# Mutating a minibinder against dihydrofolate reductase

The starting design was a 66-residue minibinder, with two helices and their connecting loop lying against a Planctomycetota dihydrofolate reductase. All structures and changes in binding described here were computed, not measured.

Target sequence: MKTTAYIATSIDNYIADAKHGVDFLSTTNPDITEQPSDPDIYGFHKFINSIDALVMGRKTLDVITPLIDQWPYGEKPVIILTSHSDYEIAPKLPKTVETLCGLEPNQIIDTLAQRGFHHLYIDGGITISRFLQANLLSEIIITRIPIILGSGIPLFSSLSQHYSLTHKHTESFNTGITQSTYQINTCTL

Starting design: DDDDDDDEEEKEELEEMLKMLQEMLKKLMEIFKEKGFNIQDMPHEFLAMNFISDMIDMIEDALDNM

Here is the predicted structure of the unmutated complex.
């Protein structure tokens, strides 16, 4: 079993900035050079195609559901984590969307491994942190946006231990964005 | 006692963080409503929205249990 977080931050590790808004996320795609001919230049859809299932919290699903005209994950299984046994999946969503109620990260891994899944995308700020702290996050793919925010929502906070990483690959883009893949050495998977 | 003061201070910190996260989420959702939901054009906004939504859920649950 392999578990991957896929995230984007400022150079100084912020996901978002309350004081300066979220405009920085779009300012990294200027006409400095030619517009990319590949609409998936940063590889999000390629990544989604490479995994077996997504794991996300129910609030993430609730937020995206009213915004979508087309489901972004195709036929990939999407596993919704909830503490509420009565949580219901909106009828317009694909039948590949299902819930797991009240499970800890190790139980989630065991359940999904028994279904034959080998590679999970772990999505959401708290969900990623839960898997990391359980030593069940094996990989992180970090996109660095070329801005220093100085404040905001940090990627990780209040961790009780250090986590050593092994660098696997970094790609750089003409936009000034870099994307790096790290293996998390404390993972027991 | 000091324990009671710590709980009230922790609750205020969580409420302040929740307000900030909700405002960030609102701005992200407005961008998608204005420009259309297109992950190819706004992949980083999409990732940020998902990250923040999960944090909001945890904080709301924590406050409900205080």
């Amino acid at each position: 079993m392999k578990t991957t977080a896929y995230i984007a931050t400022s150079i100084d590790n912020y996901i978002a900035d309350a004081k300066h808004g979220v405009d920085f996320l779009s300012t990294t795609n200027p006409d400095i050079t030619e517009q990319p001919s590949d609409p998936d230049i940063y590889g999000f859809h390629k990544f989604i195609n490479s995994i077996d299932a997504l794991v996300m919290g129910r609030k993430t699903l609730d937020v995206i559901t009213p915004l979508i005209d087309q489901w972004p994950y195709g036929e990939k299984p999407v596993i919704i984590l909830t503490s509420h046994s009565d949580y219901e999946i909106a009828p317009k969503l694909p039948k590949t969307v299902e819930t797991l109620c009240g499970l800890e990260p190790n139980q989630i891994i065991d359940t999904l491994a028994q279904r034959g899944f080998h590679h999970l995308y772990i999505d959401g700020g708290i969900t990623i942190s839960r898997f990391l702290q359980a030593n069940l996050l094996s990989e992180i793919i970090i996109t660095r946006i070329p801005i220093i925010l100085g404040s905001g929502i940090p990627l990780f906070s209040s961790l009780s231990q250090h986590y050593s990483l092994t660098h696997k690959h970094t790609e750089s883009f003409n936009t000034g964005i870099t994307q790096s893949t790290y293996q998390i050495n404390t993972c027991t998977l | 006692d000091d324990d009671d003061d710590d709980d009230e201070e922790e609750k205020e910190e969580l409420e302040e963080m929740l307000k900030m996260l909700q405002e960030m989420l609102k701005k992200l959702m407005e961008i998608f409503k204005e420009k259309g939901f297109n992950i190819q054009d706004m992949p980083h906004e999409f990732l940020a929205m998902n990250f923040i939504s999960d944090m909001i859920d945890m904080i709301e649950d924590a406050l409900d249990n205080m």

Helix 2 made most of the contacts: its L47 lay against target Y6, I7 and F44, its D54 hydrogen-bonded to the target backbone from G125 to T127, and its D57 and E60 formed salt bridges with target R58 and K59. Helix 1 covered target A16, V22, V63 and I153, while the loop reached target F44, H45 and P72. Each round mutated the parent sequence, meaning the best design up to that point.

1. L47->R and A48->S together sent computed binding sharply down. Serine added a hydrogen bond to the backbone of target I15, and arginine kept leucine's neighbours, target Y6, I7 and F44. Burying a charge among these nonpolar residues was the likely cost, though neither mutation was tested alone.

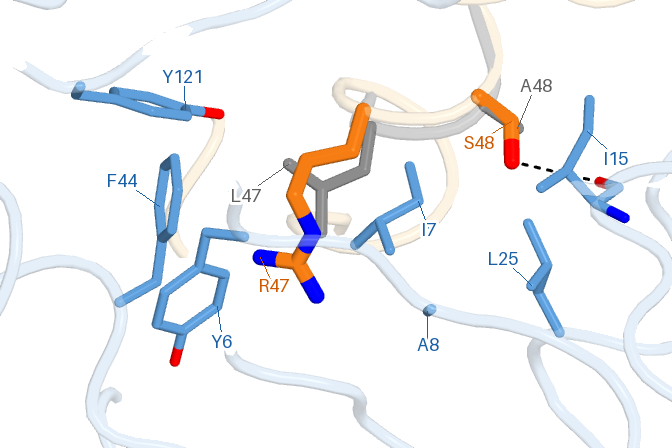
L47->R and A48->S near target Y6, I7, I15 and F44, with old side chains in gray, new ones in orange and target residues in blue. In every panel, a dashed line is a polar contact in that particular model; some don't hold up in repeat predictions, and the text doesn't count them.

2. With L47->K and M49->Q, the design was predicted to bind far more weakly. It could not be placed reliably on the target, so its contacts were unknown. In the parent sequence, M49 had rested on target V63 and L67, so both mutations put polar groups where the target probably favored hydrophobic ones.

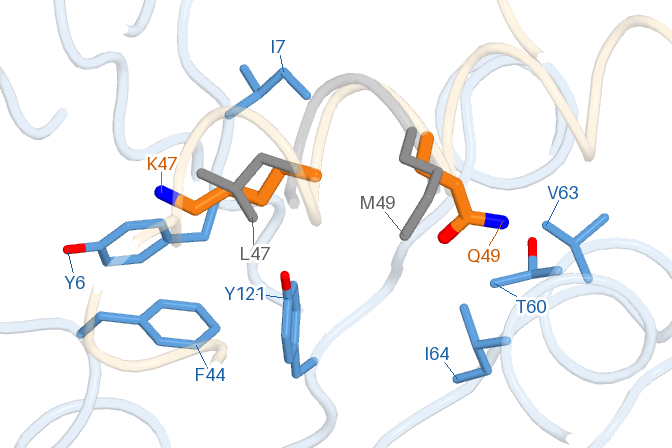
L47->K and M49->Q, shown with target Y6, I7, F44 and V63.

3. D5->E left predicted affinity essentially unchanged. Neither acid made lasting contact with the target from this position early in helix 1, and the starting design remained the parent sequence.

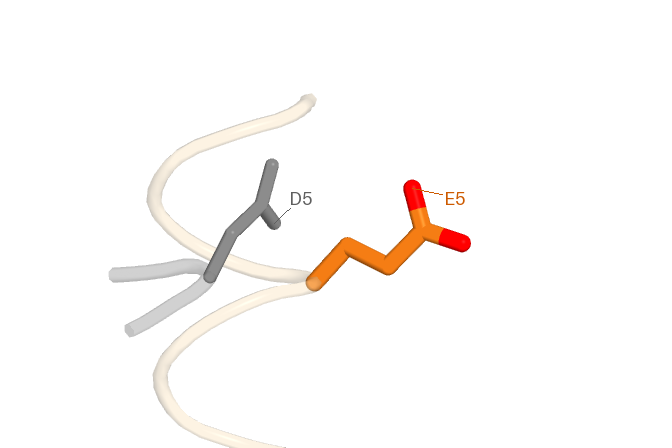
D5->E, with no target residue near enough to draw.

4. N50->S made the modelled interaction stronger and was carried forward. Serine kept this helix 2 position's hydrogen bonds to target T60 and D123 and added another to T60, suggesting that a small hydroxyl fitted the polar site better than an amide. Other contacts shifted too: binder F37 reached target I64, while binder F51 lost its backbone hydrogen bond to target G125.

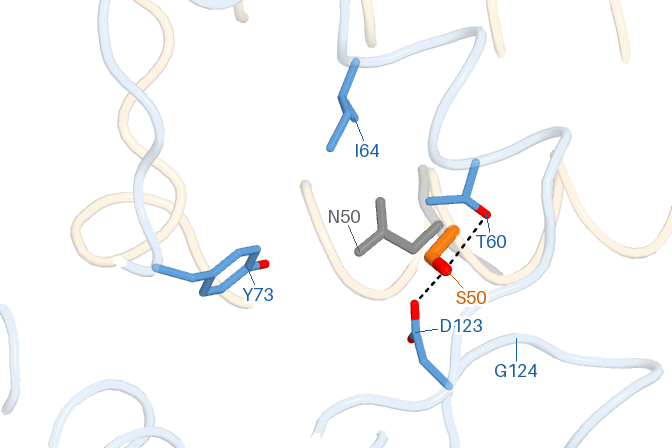
N50->S beside target T60, D123 and G124.

5. Predicted affinity fell with L28->H and D57->N, and the pair was dropped. In helix 1, histidine stayed on target V22, hydrogen-bonded to its backbone and also touched target G21. Asparagine replaced the salt bridge to target R58 with a neutral hydrogen bond. The lost charge pair or the more polar residue against V22 could each have been responsible.

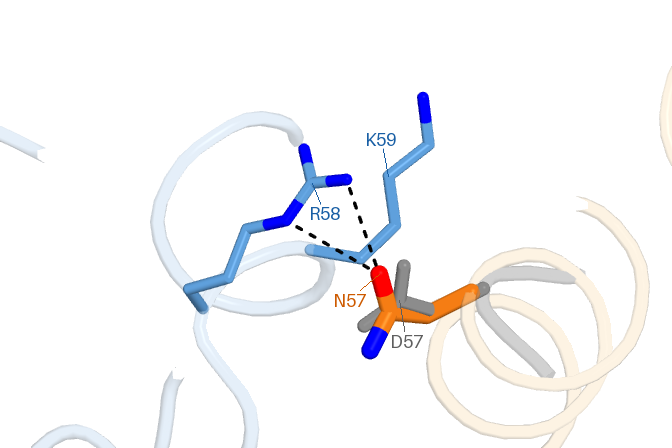
D57->N next to target R58 and K59.

6. After D57->E, computed binding held about level, so D57 stayed. Glutamate preserved the salt bridge to target R58 and added a hydrogen bond to the backbone of target K59. Charge appeared to matter more here than side-chain length.

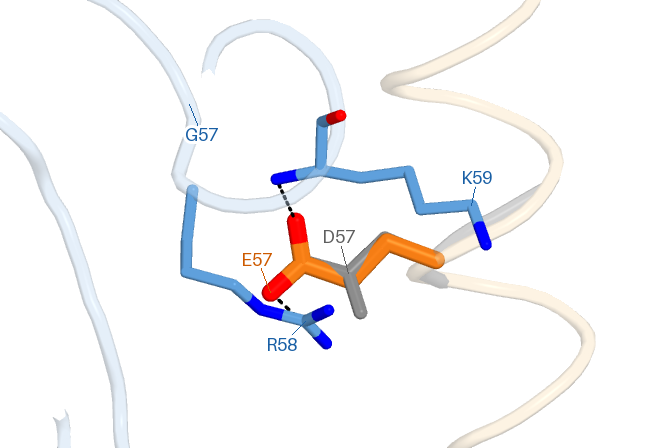
D57->E with target G57, R58 and K59.

7. Q40->F was predicted to bind more tightly and joined the parent sequence. Glutamine at this loop position had touched only target H45, whereas phenylalanine lay against target F44, H45, I48 and P72. The ring probably helped by covering a largely nonpolar patch that glutamine had left open.

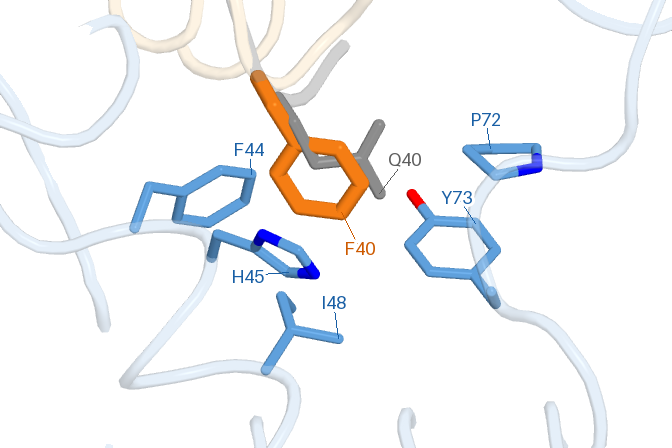
Q40->F among target F44, H45, I48 and P72.

8. The modelled interaction got weaker with E45->I and E60->L, and neither was kept. Isoleucine sat on target L25, as glutamate had, but leucine at position 60 gave up the salt bridge to target K59 and found no stable contact in return. That loss was a plausible cause, although the two helix 2 mutations were not separated.

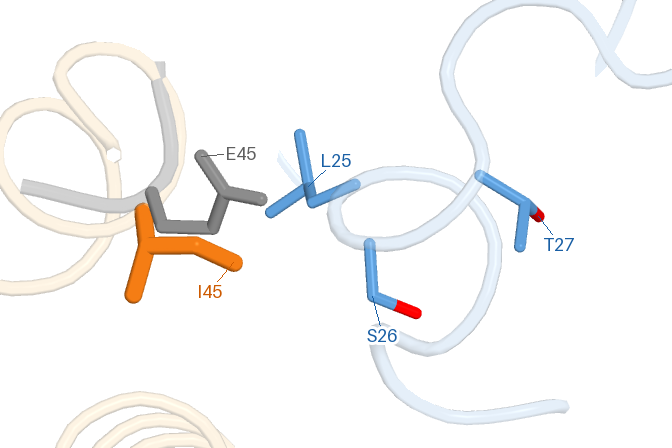
E45->I near target L25, S26 and T27.

9. Combining M24->Y with L47->F made little difference to predicted affinity, and the parent sequence stood. In helix 1, tyrosine retained methionine's contacts with target A16 and I153 and hydrogen-bonded to the backbone of target D17 and A18. Phenylalanine kept target I7 but traded Y6 and F44 for A8 and I15. Position 47 seemed to accept another hydrophobic residue more readily than a charge, though the two mutations might have offset each other.

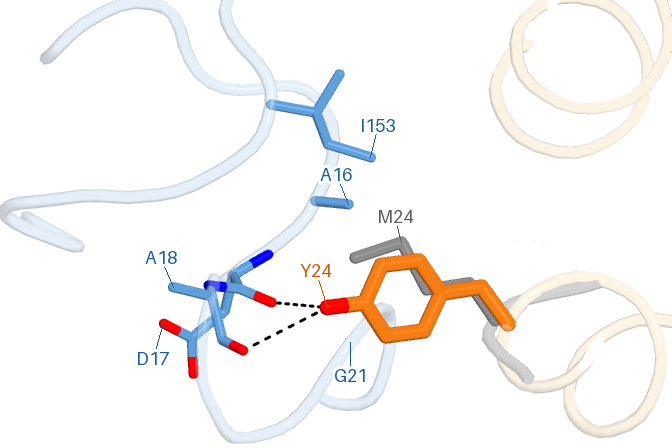
M24->Y with target A16, D17, A18 and I153.

10. F51->H gave about the same computed binding and was not adopted. Histidine remained against target I15 and G125 and exchanged target L155 for G124, while binder D54 lost its hydrogen bond to the G125 backbone. Either ring apparently filled this space adequately.

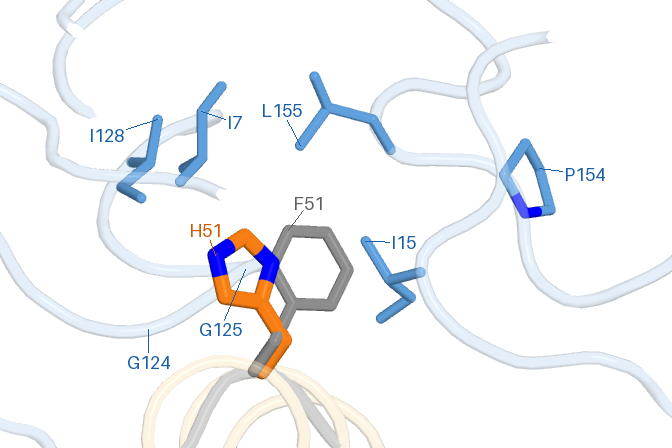
F51->H among target I15, G124, G125 and L155.

11. With K33->A, the modelled interaction was much as before, and lysine was retained. Shortening this helix 1 side chain nearly removed its contact with target L67, which suggested that the contact had contributed little.

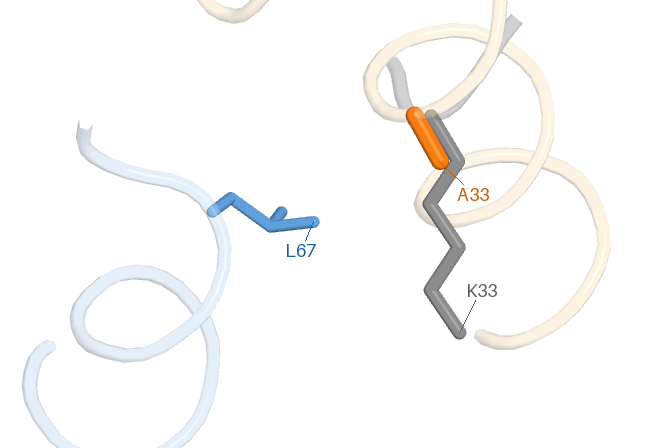
K33->A beside target L67.

12. Predicted affinity hardly moved with A48->Y, so the parent sequence kept alanine. Where alanine had met only target L25, tyrosine also reached target A8, T9, I15 and F24 and hydrogen-bonded to the backbone of S10 and Y14. Meanwhile, binder M20 and M24 came away from target A18, and M24 also left target I153. This rearrangement of helix 1 contacts may have cancelled the local gain.

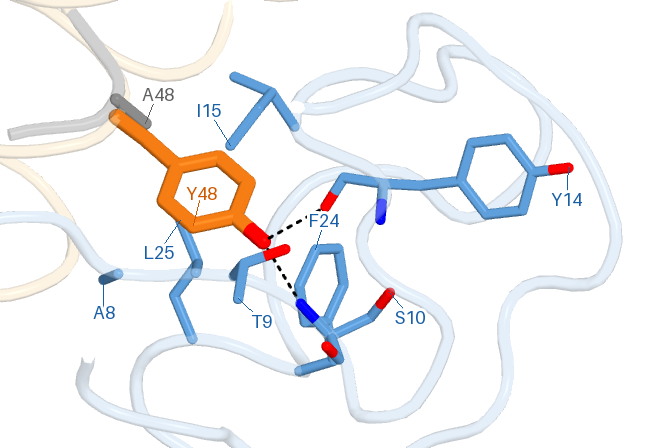
A48->Y with target A8, S10, Y14, I15, F24 and L25.

13. E45->D had no clear effect on computed binding and was set aside. Glutamate had rested on target L25, while the shorter aspartate only grazed target L25 and S26. Close packing there appeared dispensable.

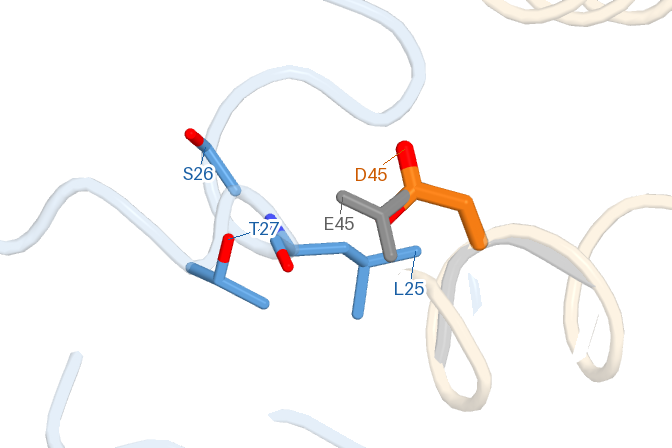
E45->D near target L25, S26 and T27.

14. S53->D was predicted to bind more weakly and was discarded. Aspartate kept serine's contacts with target K59 and T60, adding target V63 and a hydrogen bond to T60. However, binder M49 moved from target V63 and L67 to I64, and binder S50 lost its backbone hydrogen bond to T60. The larger, charged residue probably disturbed how helix 2 was seated.

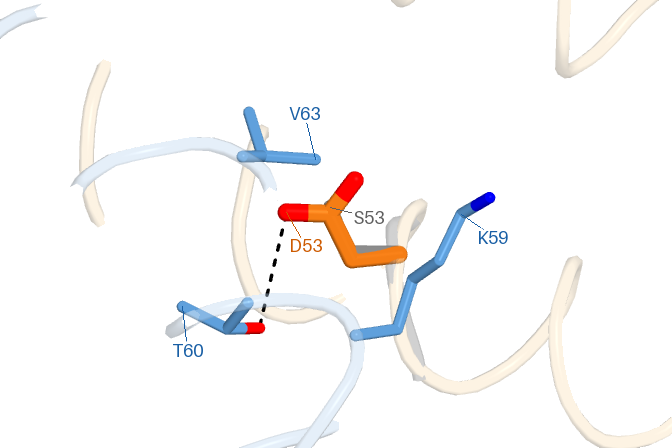
S53->D against target K59, T60 and V63.

15. Computed binding went up with M24->L and F46->Y, and both entered the parent sequence. Leucine held on to target A16 and I153 and touched G21 in place of D17 and A18. In helix 2, tyrosine preserved the ring contact with target F44 and added hydrogen bonds to target Y73 and D123. Those bonds offered a reasonable explanation, but the gain could be assigned only to the pair.

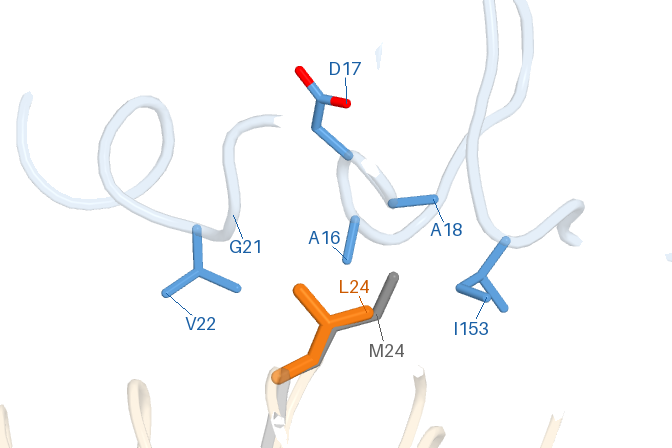
M24->L with target A16, D17, A18, G21 and I153.

16. K27->Q left the modelled interaction about as strong as before and was not taken up. Lysine in helix 1 had only brushed target H20, G21 and V22. Glutamine settled on V22, but this and small shifts elsewhere brought no evident benefit.

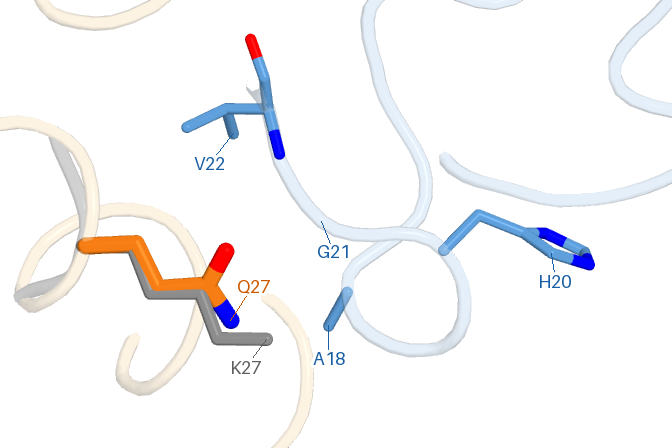
K27->Q near target H20, G21 and V22.

The best design overall came from round 15 and carried M24->L, Q40->F, F46->Y and N50->S. It was predicted to bind far more tightly than the starting design, and its interface was modelled with confidence.

Final design: DDDDDDDEEEKEELEEMLKMLQELLKKLMEIFKEKGFNIFDMPHEYLAMSFISDMIDMIEDALDNM

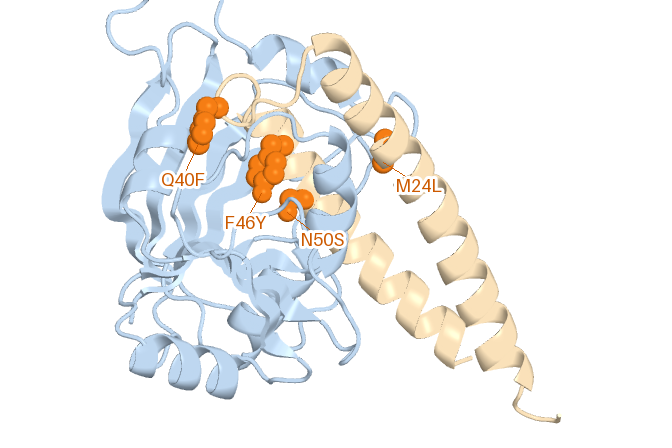
The whole final complex, with the target in pale blue, the binder in pale orange and the side chains that differ from the start as orange spheres.

## What this target wants from a binder

The predictions favored an interface centred on helix 2, with a small hydroxyl at binder position 50 bonding to target T60 and D123, and an aromatic ring at loop position 40 covering target F44, H45 and I48. They also favored, as a pair, tyrosine at binder position 46 reaching target Y73 and D123, and leucine at 24 against target A16 and I153. The best design kept a hydrophobic residue at 47, a ring at 51, and acids at 57 and 60 opposite target R58 and K59. Binder D54 bonded to the target backbone from G125 to T127, though its importance was never tested.

The predictions argued against aspartate in place of the small serine at binder position 53. On the evidence of paired mutations, they also argued against a positive charge at 47 and against giving up either salt bridge. Extra contacts alone, as with tyrosine at 48, did not ensure higher predicted affinity.